# Side-chain swaps in an antibody Fv against an acyl carrier protein

The binder, an antibody Fv, covered a helix and the following loop on an acyl carrier protein from Comamonadaceae. This surface combined a hydrophobic patch, centred on a phenylalanine, with a rim of acidic residues and glutamines.

Target sequence: MNSDLINLFAETFGISEDKLLPEATLESLGLDSLAVIEFLFQIEDKFGIQIPDQANPPRTLGEMVQLIEPLLPAAGKPAP

Starting design: VH: EVQLVQSGAEVKKPGASVKVSCKASGYFSWFVTIHWVRQAPGQGLEWIGYIDPDDGGTTYRRKFQGRVTMTADTSTSTVYMELSSLRSEDTAVYYCARARAFYPRLRYWGQGTLVTVSS VL: DVQVTQSPSSLSASVGDRVTITCRSSQSLLDSKGRNLLSWYLHKPGKAPQLLIYEASNRLSGVPDRFSGSGSGTDFTLTISSLQPEDFATYYCQQGLSSSLTFGQGTKVEIK

Folding the sequences together gives this model.
Amino acid sequence: MNSDLINLFAETFGISEDKLLPEATLESLGLDSLAVIEFLFQIEDKFGIQIPDQANPPRTLGEMVQLIEPLLPAAGKPAP
Amino acid sequence: EVQLVQSGAEVKKPGASVKVSCKASGYFSWFVTIHWVRQAPGQGLEWIGYIDPDDGGTTYRRKFQGRVTMTADTSTSTVYMELSSLRSEDTAVYYCARARAFYPRLRYWGQGTLVTVSS
Amino acid sequence: DVQVTQSPSSLSASVGDRVTITCRSSQSLLDSKGRNLLSWYLHKPGKAPQLLIYEASNRLSGVPDRFSGSGSGTDFTLTISSLQPEDFATYYCQQGLSSSLTFGQGTKVEIK
Repeated sequence: MNSDLINLFAETFGISEDKLLPEATLESLGLDSLAVIEFLFQIEDKFGIQIPDQANPPRTLGEMVQLIEPLLPAAGKPAP
Repeated sequence: EVQLVQSGAEVKKPGASVKVSCKASGYFSWFVTIHWVRQAPGQGLEWIGYIDPDDGGTTYRRKFQGRVTMTADTSTSTVYMELSSLRSEDTAVYYCARARAFYPRLRYWGQGTLVTVSS
Repeated sequence: DVQVTQSPSSLSASVGDRVTITCRSSQSLLDSKGRNLLSWYLHKPGKAPQLLIYEASNRLSGVPDRFSGSGSGTDFTLTISSLQPEDFATYYCQQGLSSSLTFGQGTKVEIK
């Protein structure tokens, strides 16, 4: 999983490292769907990306990472 | 990628109406508001209002209430702004801009549409 | 309604100068989450406005690091540490606390 993304997630929500498993549901981490959506949009401005329209927000940490990771710029510098 | 493409320039007489379109490519409806902002010659940016394309909900600046109407067609990813009872001081470049509903900042902008109102 | 007022209205500067623009709000722009809902934009003739800074101090991805925002509550500053030729433009602050957004009147940065 992308380490910068996971670190930002953990810092944003105050979640300990031992709970950061791909199969963990975001609900089990104490997050409702609105909090997840707000975080996704924070990621857009942080990494200079645009998240496609979703029918439903991701339900697990792994699903969230899989949604964002392909959109990130190639390794190295932030998006222009 | 997000692009907002607006309709072309308009020339109108006082008392007429103008309807400007703003077509979004890609990501249009998921927690989005579309805002309209204008700049008259020699003036600053002036916010007009916004529409939520999902439910058609609108908020207009009080100055424009009663003269402006915003509508959305989600099937074509297009928002419209109609300004009626045009006056010469309505001459301006009109921009559409997109924000996420939680974040009151205008991240993506259309290219602008010049509306000229001349007698 | 929340009003924002910029100072100065215009300034003349040379390439390499440090430029400071202020924005003052009629009421605090802190929201319940402690965010300062103040954005800064750059606008050049013939082009759309461009977001530079959001939430007072966060630089949008791709914005050069010579641009910085600071301040809290009612008083905010945009600083350009070393002015470049492409920075000659009009700059706007914008409050986002209320559902009706408000822009400052703008600050035109001109070449000296």

All structures and binding outcomes were predicted by modelling, not measured. Numbering is sequential along each chain, and binder residues are marked heavy or light.

Initially, aromatic residues of CDR-H1 and CDR-H3 surrounded target Phe41, while basic residues paired with target Glu38, Glu44 and Asp45.

## Trial 1. Heavy Arg100

With serine in place of heavy Arg100, predicted affinity worsened sharply. This CDR-H3 arginine had lain against target Phe41, formed a salt bridge with Glu44 and hydrogen-bonded to the Ile51 backbone. Short, neutral serine probably could not replace those contacts, and the variant could not be placed reliably.

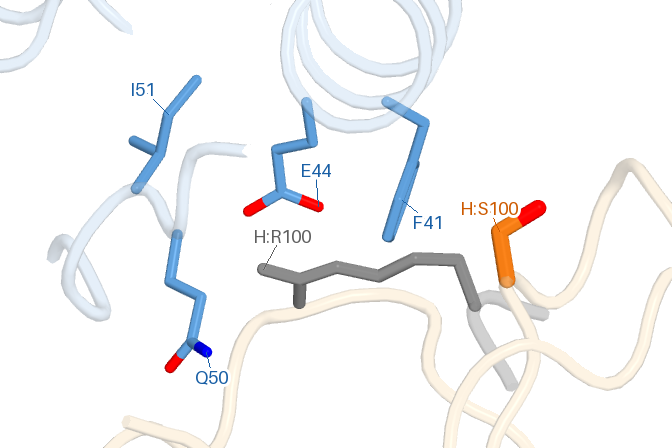
Serine in place of heavy Arg100 near target Phe41, Glu44 and Ile51, with the old side chain gray, the new one orange and target residues blue. These views use one predicted model apiece and draw its polar contacts as dashes; only those that persist from model to model count as bonds in the text.

## Trial 2. Heavy Trp30 and Phe102

The modelled interface with valine in place of heavy Trp30 and arginine in place of heavy Phe102 was far worse than the starting one. Both rings had covered target Ile37 and Phe41, and no dependable binding arrangement emerged without them. Lost hydrophobic cover was a plausible cause, though neither swap was isolated.

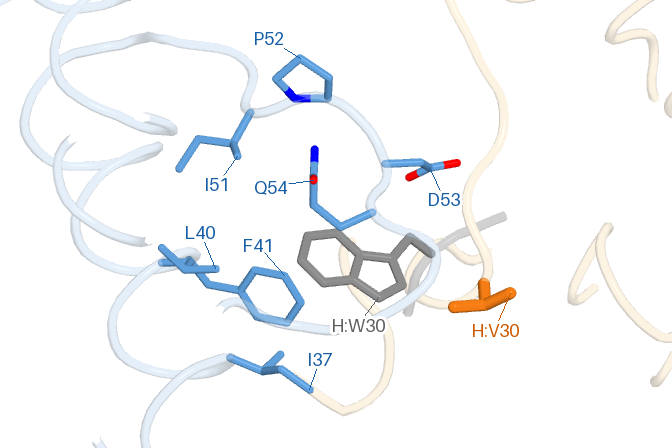
Valine in place of heavy Trp30, near target Ile37, Phe41, Asp53 and Gln54.

## Trial 3. Heavy Arg98 and Arg100

Predicted binding with serine in place of heavy Arg98 and tyrosine in place of heavy Arg100 fell far behind that of the starting design. The arginines had engaged target Gln50 and Glu44, respectively. Removing two positive charges probably suited this acidic surface poorly, but the variant's placement was too uncertain to assign contacts.

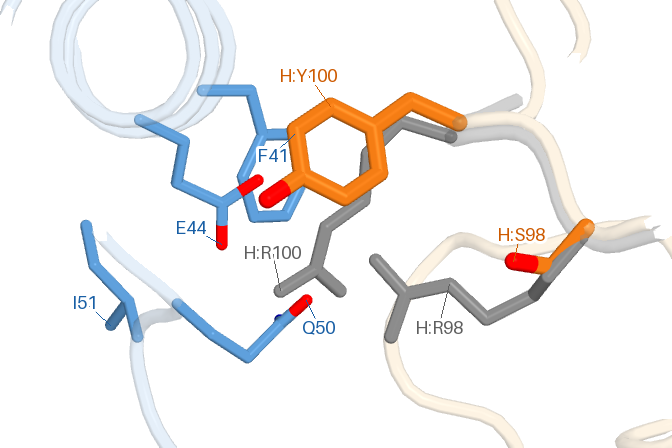
Serine in place of heavy Arg98 and tyrosine in place of heavy Arg100, overlaid on the earlier pose near target Phe41, Glu44 and Gln50.

## Trial 4. Heavy Tyr103

Phenylalanine in place of heavy Tyr103 improved predicted affinity and was carried forward. The CDR-H3 ring gave up a hydrogen bond to the target Glu38 backbone, stayed against Phe41 and also met Gln42. Heavy Arg107 lost its salt bridge to target Asp45. A better fit of the less polar ring may have outweighed both losses.

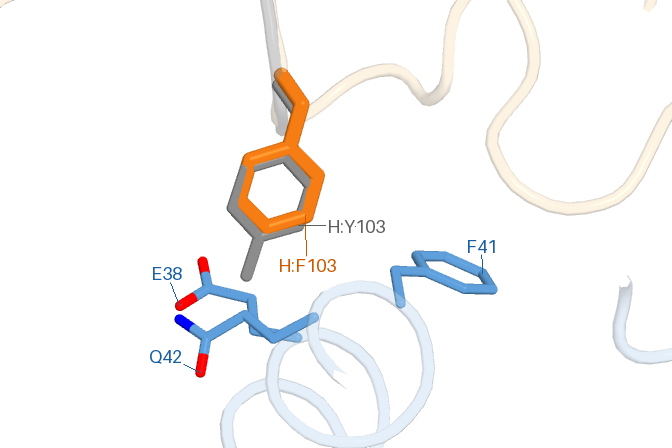
Phenylalanine in place of heavy Tyr103, near target Glu38, Phe41 and Gln42.

## Trial 5. Heavy Ser29

The modelled interface with tyrosine in place of heavy Ser29 was about equal to that of the best design so far, so serine stayed. Both residues hydrogen-bonded to target Asp53 through the CDR-H1 backbone. The ring added contact with that aspartate, without evident benefit.

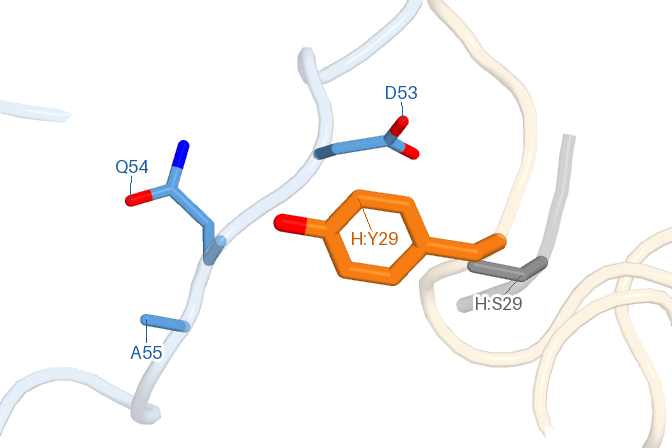
Tyrosine in place of heavy Ser29, near target Asp53, Gln54 and Ala55.

## Trial 6. Heavy Trp30

Predicted binding with isoleucine in place of heavy Trp30 resembled that of the best design so far, and the swap was not kept. Isoleucine lost target Ile37 and Gln54 but still touched Phe41 and Asp53, hydrogen-bonding to the latter through its backbone. Heavy Tyr27 also lost contact with the target loop. A smaller hydrophobic residue reaching target Phe41 apparently sufficed.

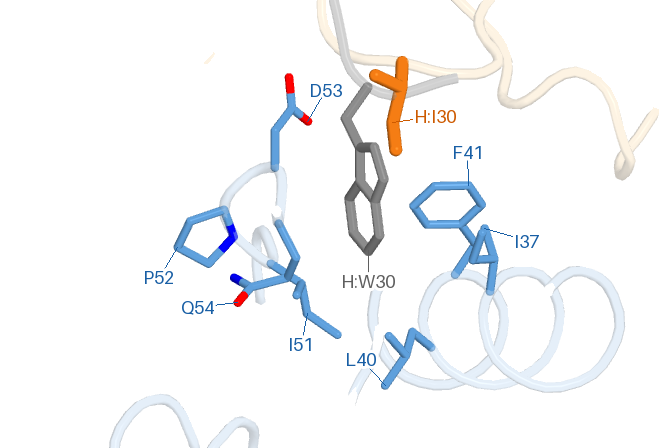
Isoleucine in place of heavy Trp30, near target Ile37, Phe41, Asp53 and Gln54.

## Trial 7. Heavy Arg98

Histidine in place of heavy Arg98 left predicted affinity roughly unchanged and was set aside. The arginine's hydrogen bond to target Gln50 disappeared, and histidine made no lasting contact. In possible compensation, the heavy Val2 backbone bonded to that glutamine, and heavy Arg107 paired again with target Asp45.

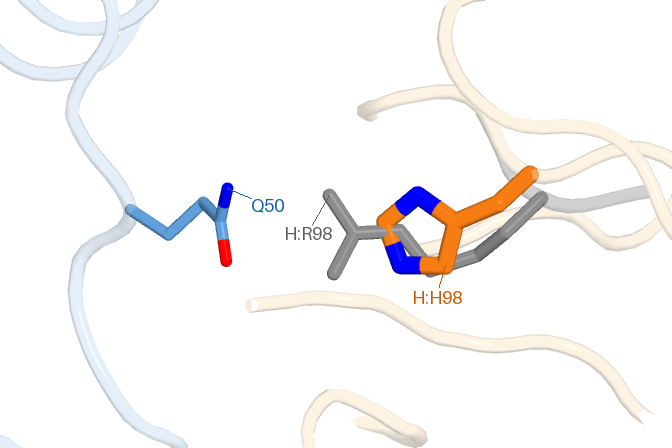
Histidine in place of heavy Arg98, near target Gln50.

## Trial 8. Light Leu97

The modelled interface with tyrosine in place of light Leu97 roughly matched that of the best design so far, so leucine remained. Neither residue at this CDR-L3 position engaged the target consistently.

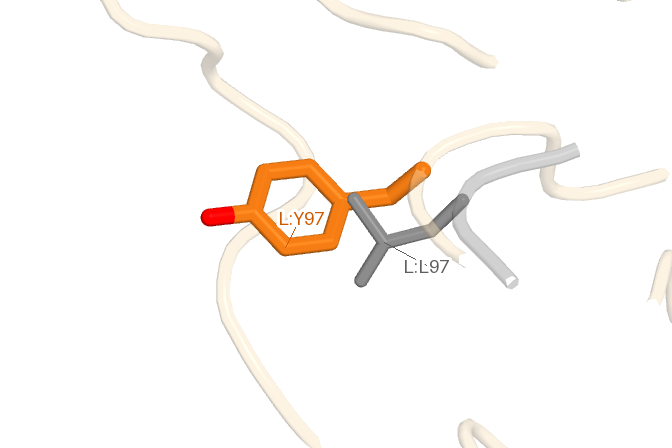
Tyrosine in place of light Leu97, with no target residue near enough to draw.

## Trial 9. Heavy Phe102

Predicted binding with valine in place of heavy Phe102 surpassed that of the best design so far, and the swap was kept. The ring had rested on target Glu38 and Phe41, whereas valine touched only Glu38. Heavy Arg105 and light Glu55 both gained hydrogen bonds to target Gln42, suggesting that the smaller side chain let neighbouring polar groups approach.

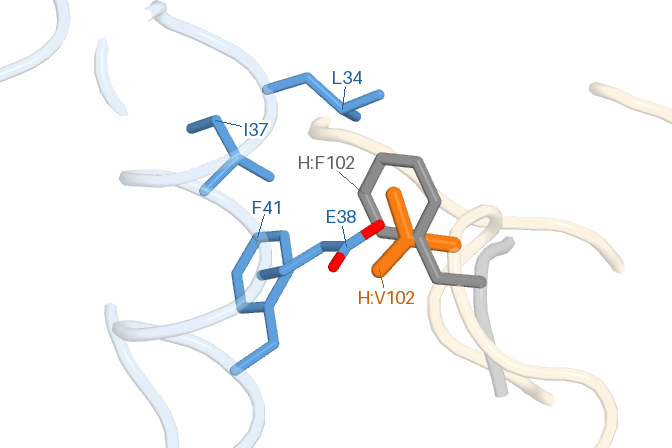
Valine in place of heavy Phe102, near target Leu34, Ile37, Glu38 and Phe41.

## Trial 10. Heavy Arg100 and Val102

With glycine in place of heavy Arg100 and threonine in place of heavy Val102, predicted affinity dropped steeply, and neither swap was kept. No trustworthy complex emerged. Losing the arginine's contacts with target Phe41, Glu44 and Ile51 was the likelier cause, given trial 1, although polar threonine may also have been a poor substitute for valine against Glu38.

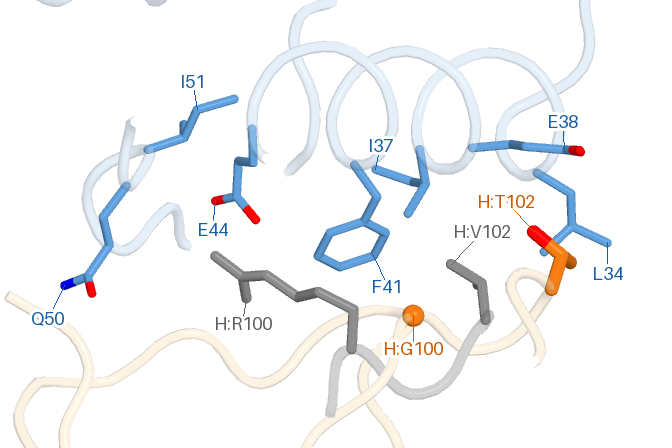
Glycine in place of heavy Arg100 and threonine in place of heavy Val102, near target Glu38, Phe41 and Glu44.

## Trial 11. Heavy Phe103 and light Ser61

The modelled interface with leucine in place of heavy Phe103 and arginine in place of light Ser61 was comparable to that of the best design so far, which stood. Leucine retained target Phe41 and Gln42 but lost Glu38. In CDR-L2, arginine kept target Phe47 and added Gly48, Pro73 and Ala79, but lacked serine's backbone hydrogen bond to Asp45. Gains and losses may have cancelled.

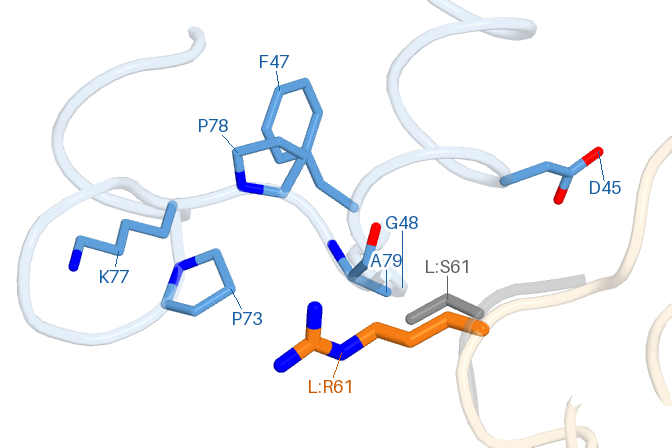
Arginine in place of light Ser61, near target Asp45, Phe47, Gly48, Pro73 and Ala79.

## Trial 12. Heavy Tyr27 and Phe31

Predicted binding with glycine in place of heavy Tyr27 and methionine in place of heavy Phe31 exceeded that of the best design so far, and both were carried forward. Glycine gave up contact with target Gln50 and Pro52, while flexible, hydrophobic methionine still covered Ile37 and Phe41. Heavy Trp30 left target Ile37 and hydrogen-bonded to the Ile51 backbone, as heavy Arg100 switched from that backbone to target Gln50. CDR-H1 may have settled more favorably, but neither swap could be credited alone.

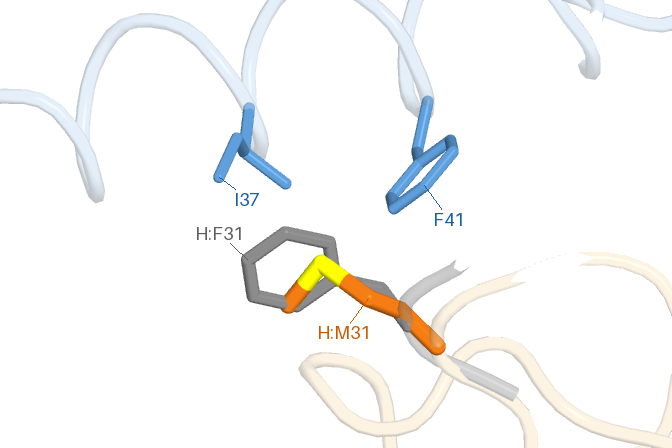
Methionine in place of heavy Phe31, near target Ile37 and Phe41.

## Trial 13. Heavy Arg100

Lysine in place of heavy Arg100 greatly weakened predicted affinity and was discarded. It preserved the contact with target Phe41 and the Glu44 salt bridge, but not the Gln50 hydrogen bond. Heavy Ser29 and Trp30 also lost hydrogen bonds to the target loop. Charge alone thus seemed insufficient; arginine's broad guanidinium group probably linked helix and loop as a single amine could not.

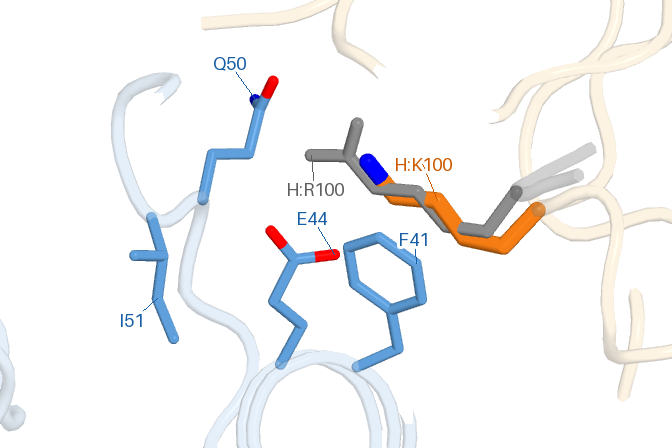
Lysine in place of heavy Arg100, near target Phe41, Glu44 and Gln50.

## Trial 14. Heavy Trp30 and Tyr108

The modelled interface with asparagine in place of heavy Trp30 and lysine in place of heavy Tyr108 was worse than that of the best design so far, and both were dropped. Asparagine kept only target Asp53, losing Phe41, Ile51, Pro52 and Gln54. Lysine lacked the tyrosine's hydrogen bond to target Gln50, and heavy Arg98 and Arg100 lost theirs too. Either swap could have loosened the hold on the loop.

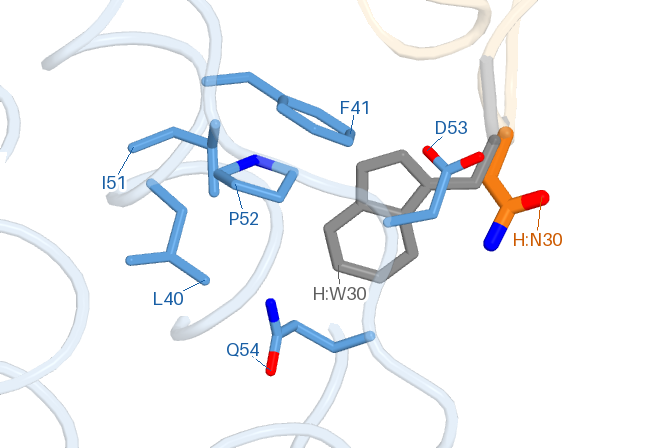
Asparagine in place of heavy Trp30, near target Phe41, Ile51, Pro52 and Asp53.

## Trial 15. Heavy Arg100

Predicted binding with isoleucine in place of heavy Arg100 trailed that of the best design so far by a wide margin, so arginine stayed. The variant's position on the target was unresolved. A purely hydrocarbon side chain could supply neither the salt bridge to target Glu44 nor the hydrogen bond to Gln50, which likely explained the loss.

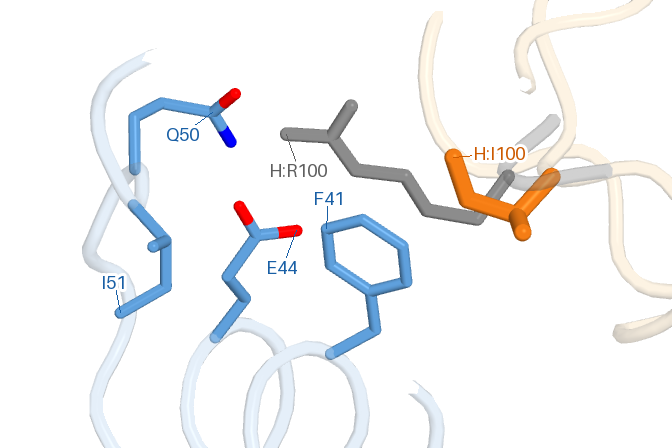
Isoleucine in place of heavy Arg100, overlaid on the earlier pose near target Phe41, Glu44 and Gln50.

## Trial 16. Light Tyr54

Glutamine in place of light Tyr54 lowered predicted affinity and was not adopted. This framework position touched target Asp45 before and after, but light Leu60 lost its contact with that residue. The rigid ring may have supported the local packing better than a flexible amide side chain.

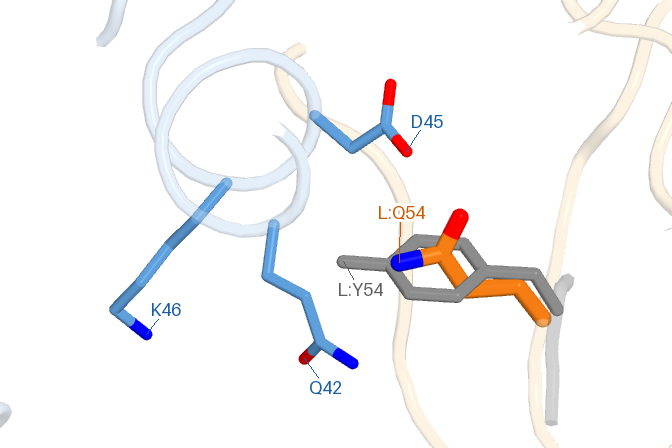
Glutamine in place of light Tyr54, near target Gln42, Asp45 and Lys46.

## The resulting design and the target's preferences

The best design overall came from trial 12 and was predicted to bind far better than the start, with a confidently modelled interface. It carried four heavy-chain swaps: glycine in place of Tyr27, methionine in place of Phe31, valine in place of Phe102 and phenylalanine in place of Tyr103.

Final design: VH: EVQLVQSGAEVKKPGASVKVSCKASGGFSWMVTIHWVRQAPGQGLEWIGYIDPDDGGTTYRRKFQGRVTMTADTSTSTVYMELSSLRSEDTAVYYCARARAVFPRLRYWGQGTLVTVSS VL: DVQVTQSPSSLSASVGDRVTITCRSSQSLLDSKGRNLLSWYLHKPGKAPQLLIYEASNRLSGVPDRFSGSGSGTDFTLTISSLQPEDFATYYCQQGLSSSLTFGQGTKVEIK

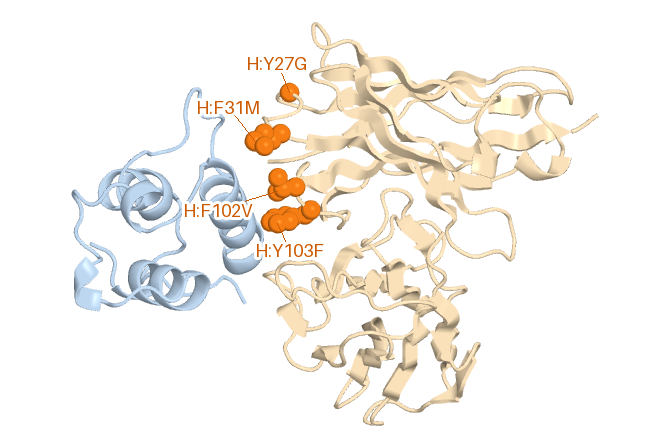
The final complex, with the target pale blue, the binder pale orange and side chains that differ from the start as orange spheres.

The predictions most clearly favored arginine at heavy 100, spanning target Phe41, Glu44 and the adjoining loop. They also favored hydrophobic cover for target Phe41 from heavy 30, 31 and 103, where aliphatic side chains could serve. Valine was preferred to phenylalanine at heavy 102, and heavy 27 needed no ring when methionine occupied heavy 31.

At the rim, the favored design paired light Lys33 and Arg35 with target Glu38, set heavy Arg105 and light Tyr54 against target Asp45, and offered several hydrogen bonds to target Gln42 and Gln50. The predictions argued against replacing heavy Arg100, even with lysine, against glutamine at light 54, and against exchanging heavy Trp30 and Tyr108 together for nonaromatic polar residues.